Biochemist: The target is the response regulatory domain of the transcription factor SKN7 from Chaetomium thermophilum: RVLLVEDDKTCARIGAKFLSTLDCGVDTAGDGLEAVERINQDSTRFDLIFMDIIMPNMDGVSATAMIRMVSPHVPIIAMTSNIRGEDINTYFQYGMNDVLAKPFTRDNMSRLLRRHL

The starting design is an antibody Fv: VH: EVQLVQSGAEVKKPGASVKVSCKASGYISTNVFIHWVRQAPGQGLEWIGGILLVPGLTFYRRKFQGRVTMTADTSTSTVYMELSSLRSEDTAVYYCARRDPRRPEEVYWGQGTLVTVSS VL: DVQVTQSPSSLSASVGDRVTITCRSSESLSSKSGYSFLSWYLHKPGKAPQLLIYEGTKRVSGVPDRFSGSGSGTDFTLTISSLQPEDFATYYCQQRKNLNPTFGQGTKVEIK

This is the structural model for those sequences.
């Protein structure tokens, strides 16, 4: 079971389709606050989270910090178009485990699933 | 090296408010969640709520909703807990605590702040 | 809300005794990965609480081997295999399955 956190409905549909072809059960969340609420309802539901960084209401970094208060070990993969080393270090400091560059591909998602699952 | 330093003891009358501060000092490199816990005389530990330092997102135990307000000043790495409509049963030692988001075994506690509510 | 209840509320024991304290949760605290959303704390008057066990069974670095955590699901146990003079304190379990952590009511361990 995978949680895909993405505010762009088109990107969310594409990502969900890719994950479905990789035999993942997929839930979606439209922003960081919704993602936190999903984890607060059942912190054991998800085996991995894809987390967009820039979102309205609550960004992915803040959402990750909140999720780590209850789920210290679930893999959280940052989704971002900005792949600079200092930004990546910041993501890891807030508890993220890896990065998926946007625009993402099915192969890159598959690789990350294999690495963390 | 991480220290949480709380403001000093307070004596308040019933119906008043108290505002306790908790300043994180030493090495601060991440957005952190600060918990508030209290212990009244002869009672157990009681979680009050917490605040994510940025953007100041709060979570309160239902018992305290309506009476507690937590705020943050990111420029000084300080959080505040204000408890209003004080009652004698609010007399307690109030602690702030920080958990490391990547190391669940690392918990840092403030020294405690005694709040006494008496007429 | 997830509630946790400790047993006993207090106990008297001598140095060298084996002590067990139980914690029961209103819902399962087990994760899919095999760890549990449960911590054990030691608290002495005038001191900040001290984390002893996290994730159900894991001992914090520097905590003596005589402390062990066990259990899963809704039932958890803290065991002190040979009580020492410094172990007379109040012990709390804490659930951390959601953003509303709660403590058990505490178990006071007193000298007999």

How does it sit?

Structural biologist: All structures and binding effects here are computed, not measured. Numbering is sequential along each chain; binder residues carry VH or VL, and the rest are the target's.

VH F33, VH L52, VH L57, VH F59 and VL L99 gather around a hydrophobic helical patch containing M66, M69 and V70. On one side, VH reaches Q93 and Y94. On the other, VL meets the loops bearing S43, T44 and H73.

Biochemist: What does the first trial, VH N31A, do?

Structural biologist: It is expected to enhance affinity and becomes the running best. In CDR-H1, asparagine rests against Y94 and makes a backbone hydrogen bond to it. Alanine loses that bond but touches both Q93 and Y94, while VL Y35 gains P72. A small side chain may fit more easily here.

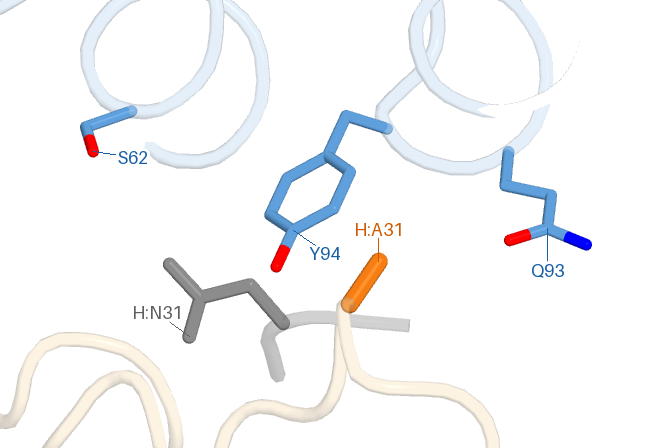
VH N31A near S62, Q93 and Y94, with the old side chain gray, the new one orange and target residues blue. The close-ups each come from a single predicted structure, whose polar contacts are dashed; only those that persist from model to model count as bonds in the text.

Biochemist: And VL F37V, in CDR-L1?

Structural biologist: The design is far less likely to bind, by the model. Phenylalanine lies against S43 and T44; with valine, no reliable complex emerges. Valine may be too short to fill that space.

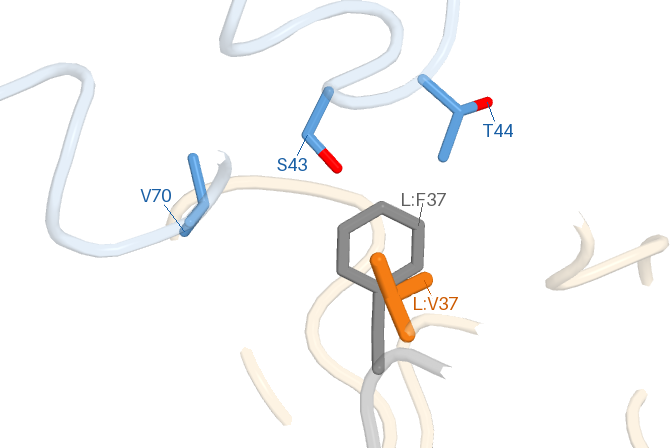
VL F37V near S43, T44 and V70.

Biochemist: What about VL N98I?

Structural biologist: It is predicted to be tolerated, without benefit, and is not kept. Either side chain in this CDR-L3 position only grazes N40 and V70, so extra hydrophobic surface probably has little to cover.

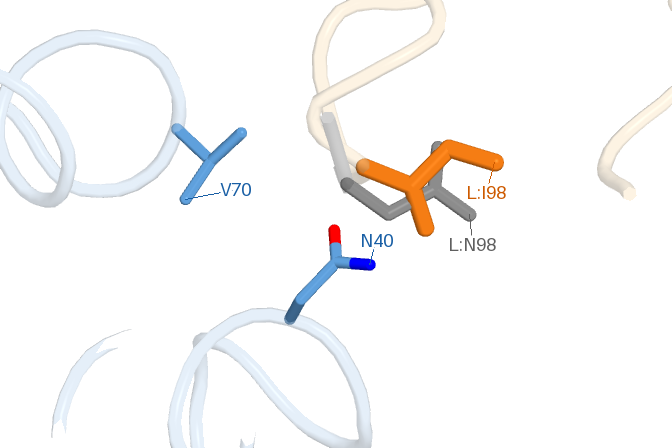
VL N98I beside N40 and V70.

Biochemist: How does VH P101V + VL K32Q + VL E55H fare?

Structural biologist: It is predicted to be severely damaging. In the running best, VH P101 contacts R68 and Y94, VL K32 forms a salt bridge with D47, and VL E55 hydrogen-bonds to H73. The variant has no dependable placement. Losing those charges could matter, but no single change can be blamed.

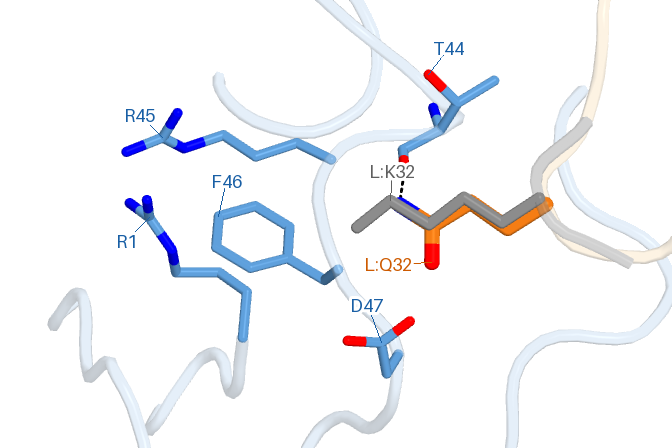
VL K32Q near T44, R45 and D47.

Biochemist: What happens with VH A31M?

Structural biologist: Affinity is expected to fall. Methionine keeps Q93 and Y94 and reaches A65, but VH F33 loses M66 and VH L52 loses S62. Its bulk may displace its neighbors, consistent with alanine also outdoing asparagine.

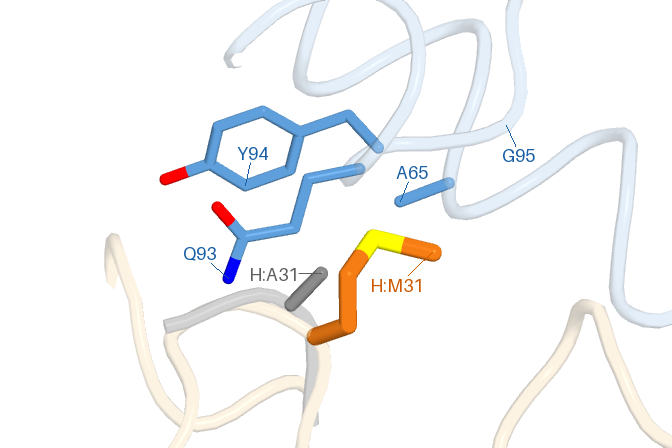
VH A31M beside A65, Q93 and Y94.

Biochemist: And VL L99Y?

Structural biologist: By the model, binding is less likely. Leucine nestles against N40, M66 and V70. Tyrosine adds M69 and a hydrogen bond to the V36 backbone, yet VH contacts with M66, S62 and P72 disappear. The ring seems to gain locally at the other chain's expense.

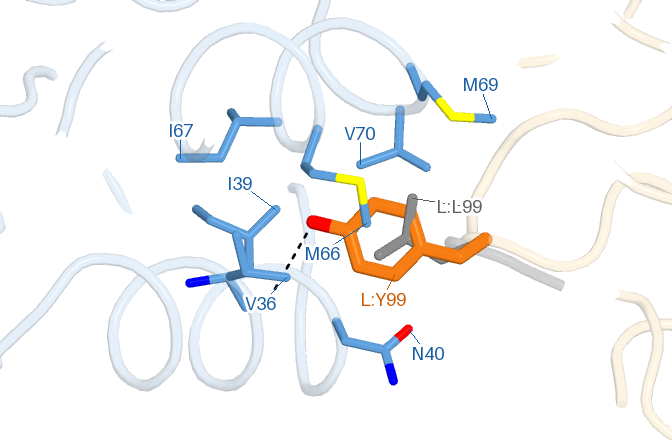
VL L99Y among V36, N40, M66, M69 and V70.

Biochemist: What does VL R96Y do?

Structural biologist: It is expected to reduce affinity sharply. This CDR-L3 arginine hydrogen-bonds to the M69 backbone, and the tyrosine variant finds no convincing binding mode. A rigid ring probably cannot reproduce the reach of that long, flexible donor.

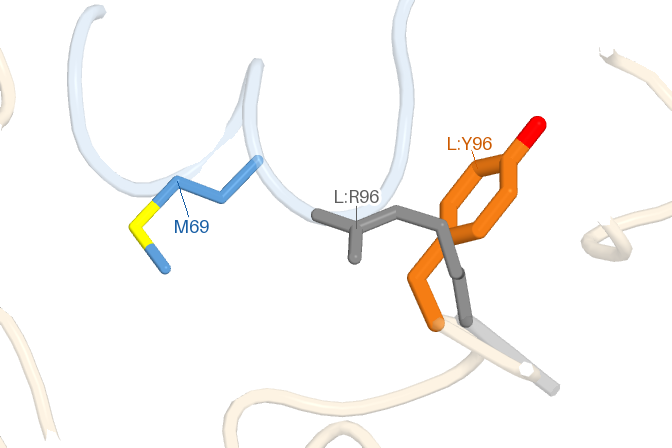
VL R96Y beside M69.

Biochemist: How about VL F37L?

Structural biologist: It is predicted to be slightly advantageous and is carried forward. Leucine trades S43 and T44 for P72, while VL K32 loses its hydrogen bonds to the T44 and R45 backbones. Leucine extends further than valine, which may let it meet the nonpolar proline ring.

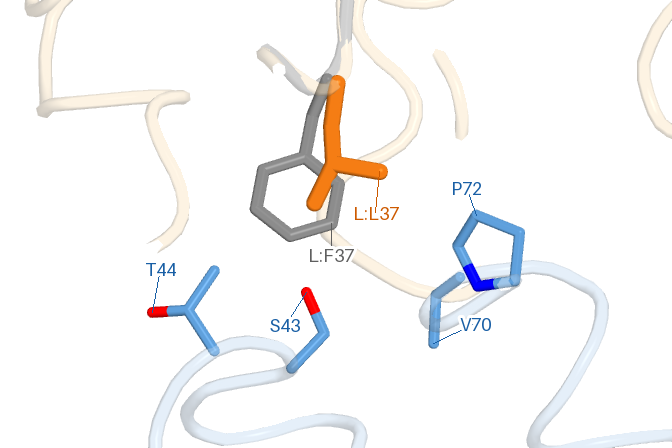
VL F37L near S43, T44, V70 and P72.

Biochemist: And VL R96H?

Structural biologist: That design is probably less likely to bind, by the model, so arginine stays. Histidine only brushes M69 and V70, apparently too short to keep the hydrogen bond. VH L57 also loses M58 and M66.

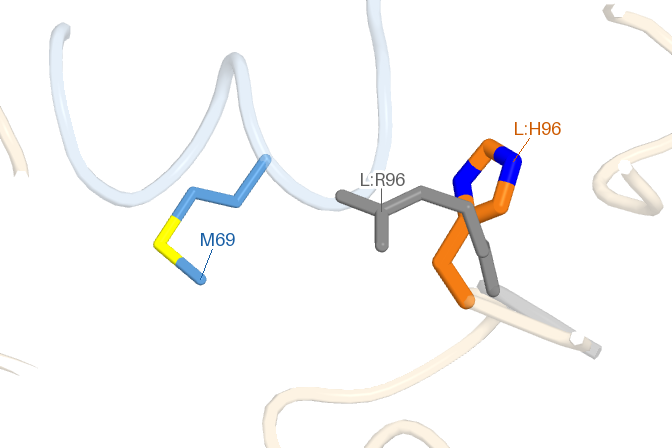
VL R96H beside M69.

Biochemist: What comes of VL K97R?

Structural biologist: The change is predicted to be damaging. Arginine retains the backbone hydrogen bond to S43, adding a salt bridge with D42 and a bond to the Q41 backbone. However, VH L57 and VH F59 both come away from M66. The polar gains may not repay the lost hydrophobic packing.

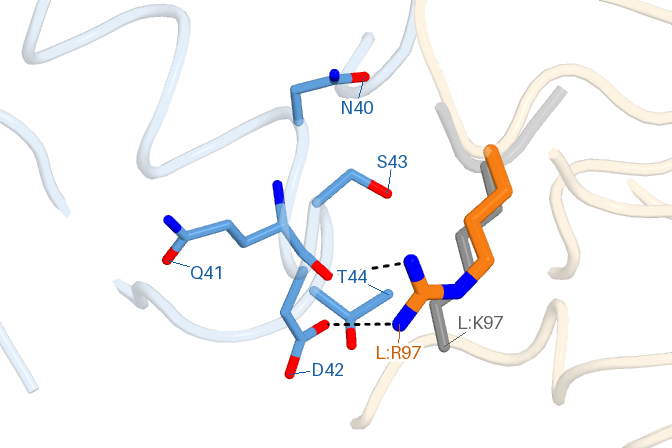
VL K97R near Q41, D42 and S43.

Biochemist: And VH T30I?

Structural biologist: Expected affinity is about the same, so the running best stands. Threonine scarcely reaches Y94, whereas isoleucine leans on it and makes a backbone hydrogen bond. VL L37 loses P72, perhaps offsetting that gain.

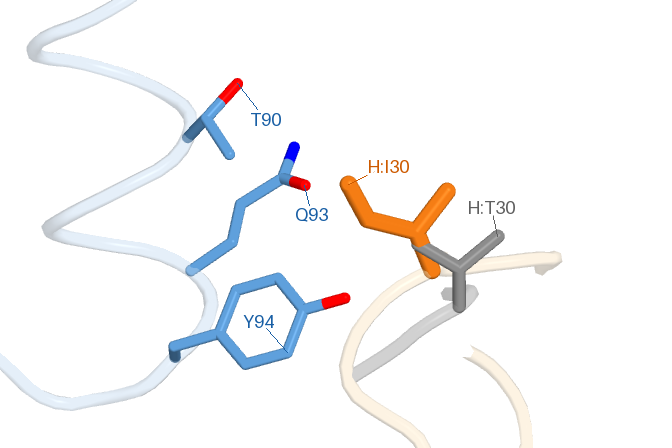
VH T30I near T90, Q93 and Y94.

Biochemist: What about VL Y35H?

Structural biologist: A large reduction in affinity is expected. This CDR-L1 tyrosine spans P72 and H73, but histidine holds only H73, and VH contacts around Q93 and Y94 rearrange. The larger ring may help set the whole Fv's position.

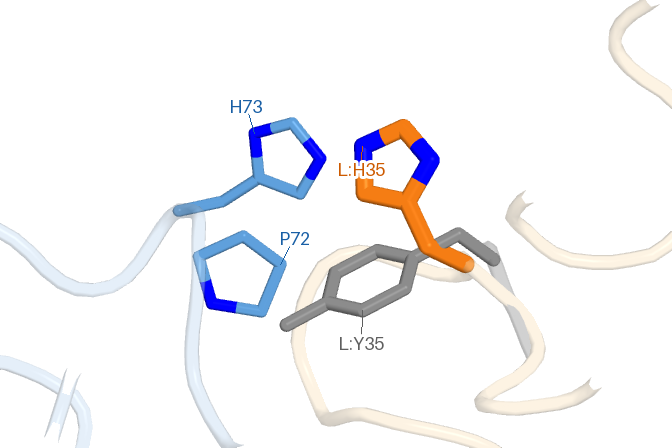
VL Y35H beside P72 and H73.

Biochemist: How does VH T30P + VH P101A + VL N98I do?

Structural biologist: It is slightly more likely to bind, by the model, and becomes the running best. VH P30 now rests on Y94. In CDR-H3, VH A101 contacts A65 and Y94, where proline met R68 and Y94. VL I98 remains peripheral. Closer fitting around Y94 is plausible, though neither VH change is isolated.

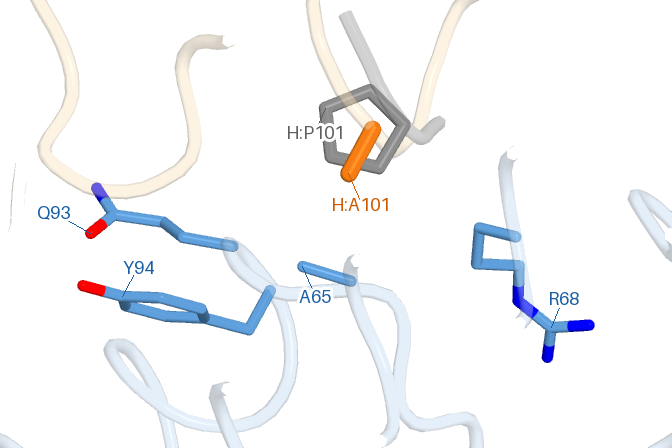
VH P101A among A65, R68, Q93 and Y94.

Biochemist: And VH L53P + VL K32S + VL L37V?

Structural biologist: Together they are predicted to be highly damaging. Beforehand, VH L53 has no consistent target contact, VL K32 merely skims T44, R45 and D47, and VL L37 meets P72. Afterwards, the placement is unreliable. Valine is suspect from its earlier trial, but proline could also distort CDR-H2.

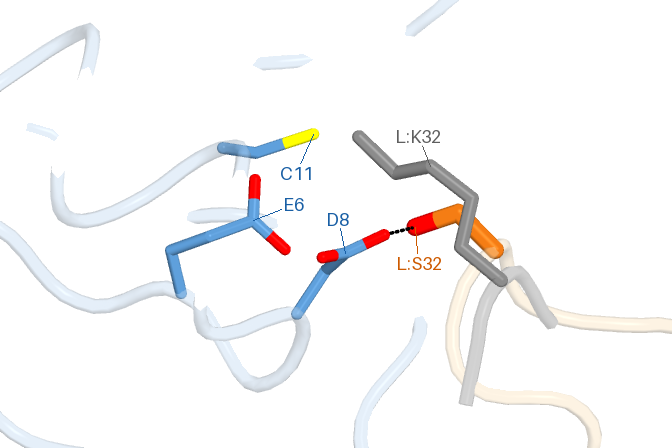
VL K32S, with the old binder laid onto the new pose, near E6, D8 and C11.

Biochemist: What does VL S30T do?

Structural biologist: It is predicted to be neutral and is not retained. Both small hydroxyl side chains sit at the fringe of T44, so the added methyl probably has little to do.

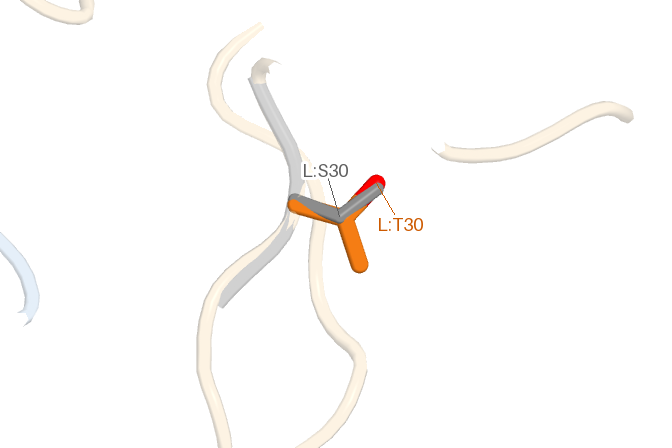
VL S30T, with no target residue close enough to draw.

Biochemist: What about VH P30I + VH P55Y + VH F59M?

Structural biologist: Binding becomes much less likely, by the model. VH P30 contacts Y94, VH P55 lies just within reach of S62, and VH F59 covers M66 and M69. Their replacements yield no trustworthy complex. Removing an aromatic ring from the methionines may hurt, but the effects cannot be separated.

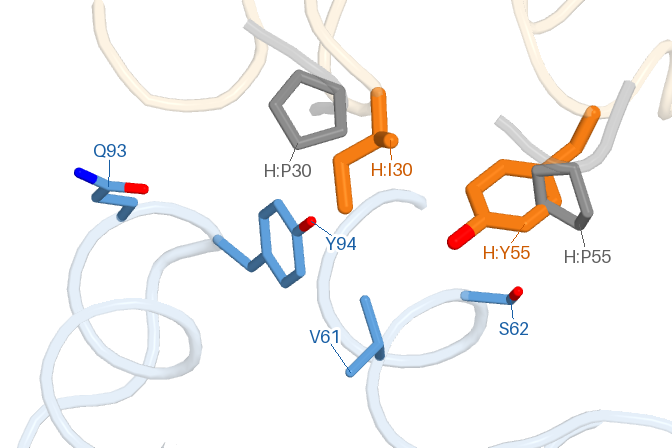
VH P30I + VH P55Y near V61, S62, Q93 and Y94.

Biochemist: And VL R96I?

Structural biologist: This is expected to reduce affinity greatly. Isoleucine's side chain cannot donate arginine's hydrogen bond to M69, and no credible arrangement appears. With tyrosine and histidine, it suggests that both reach and donor chemistry matter.

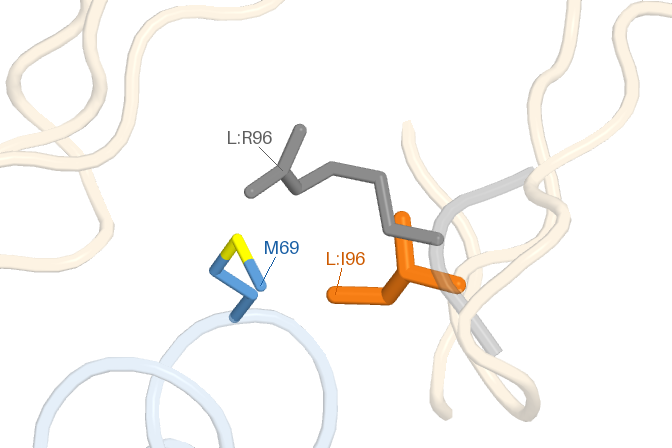
VL R96I beside M69.

Biochemist: How does VH F33L + VH V54W + VL L37F fare?

Structural biologist: It is predicted to be strongly damaging. In the running best, VH F33 covers A65, M66 and M69, VH V54 bonds through its backbone to Y94, and VL L37 touches P72. The variant cannot be placed with confidence. Phenylalanine at VL 37 is only slightly inferior in the earlier comparison, so suspicion falls on the VH pair, through lost packing or crowding.

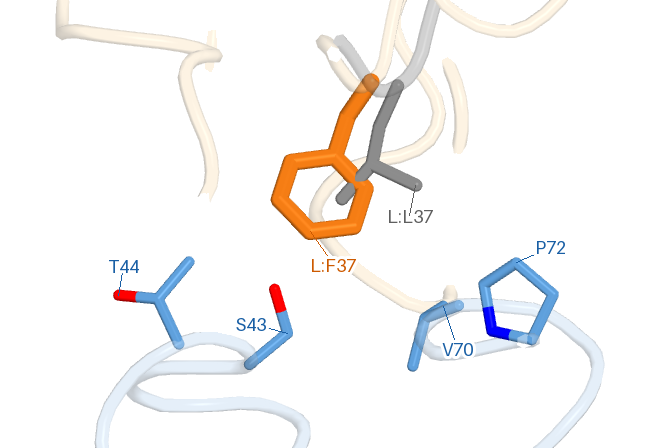
VL L37F near S43, T44, V70 and P72.

Biochemist: Which design comes out best overall?

Structural biologist: The one carrying VH T30P + VH N31A + VH P101A + VL F37L + VL N98I. By the model, it is far more likely to bind than the start, with moderate confidence in its interface.

Its sequence is: VH: EVQLVQSGAEVKKPGASVKVSCKASGYISPAVFIHWVRQAPGQGLEWIGGILLVPGLTFYRRKFQGRVTMTADTSTSTVYMELSSLRSEDTAVYYCARRDARRPEEVYWGQGTLVTVSS VL: DVQVTQSPSSLSASVGDRVTITCRSSESLSSKSGYSLLSWYLHKPGKAPQLLIYEGTKRVSGVPDRFSGSGSGTDFTLTISSLQPEDFATYYCQQRKILNPTFGQGTKVEIK

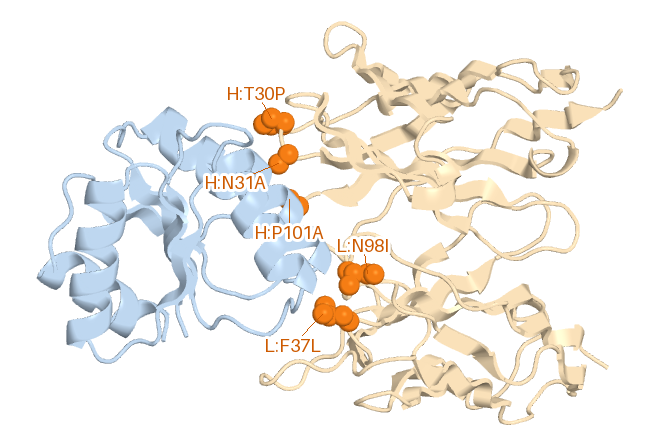
The whole final complex, with the target pale blue, the binder pale orange and side chains differing from the start as orange spheres.

Biochemist: So what does this target want from a binder?

Structural biologist: The predictions favor hydrophobic cover over M66 and M69, supplied by aromatic VH F33 and VH F59 alongside VH L57 and VL L99. Near Y94 they favor compact residues, most clearly alanine at VH 31; VH P30 and VH A101 are supported only in combination.

They also favor arginine at VL 96 to reach the M69 backbone, tyrosine at VL 35 across P72 and H73, and, slightly, leucine at VL 37. VL E55 supplies a hydrogen bond to H73, though its contribution is never isolated.

They argue against valine at VL 37, replacing VL R96, and larger side chains at VH 31, VL 97 or VL 99, where new contacts come with lost packing on the central helix.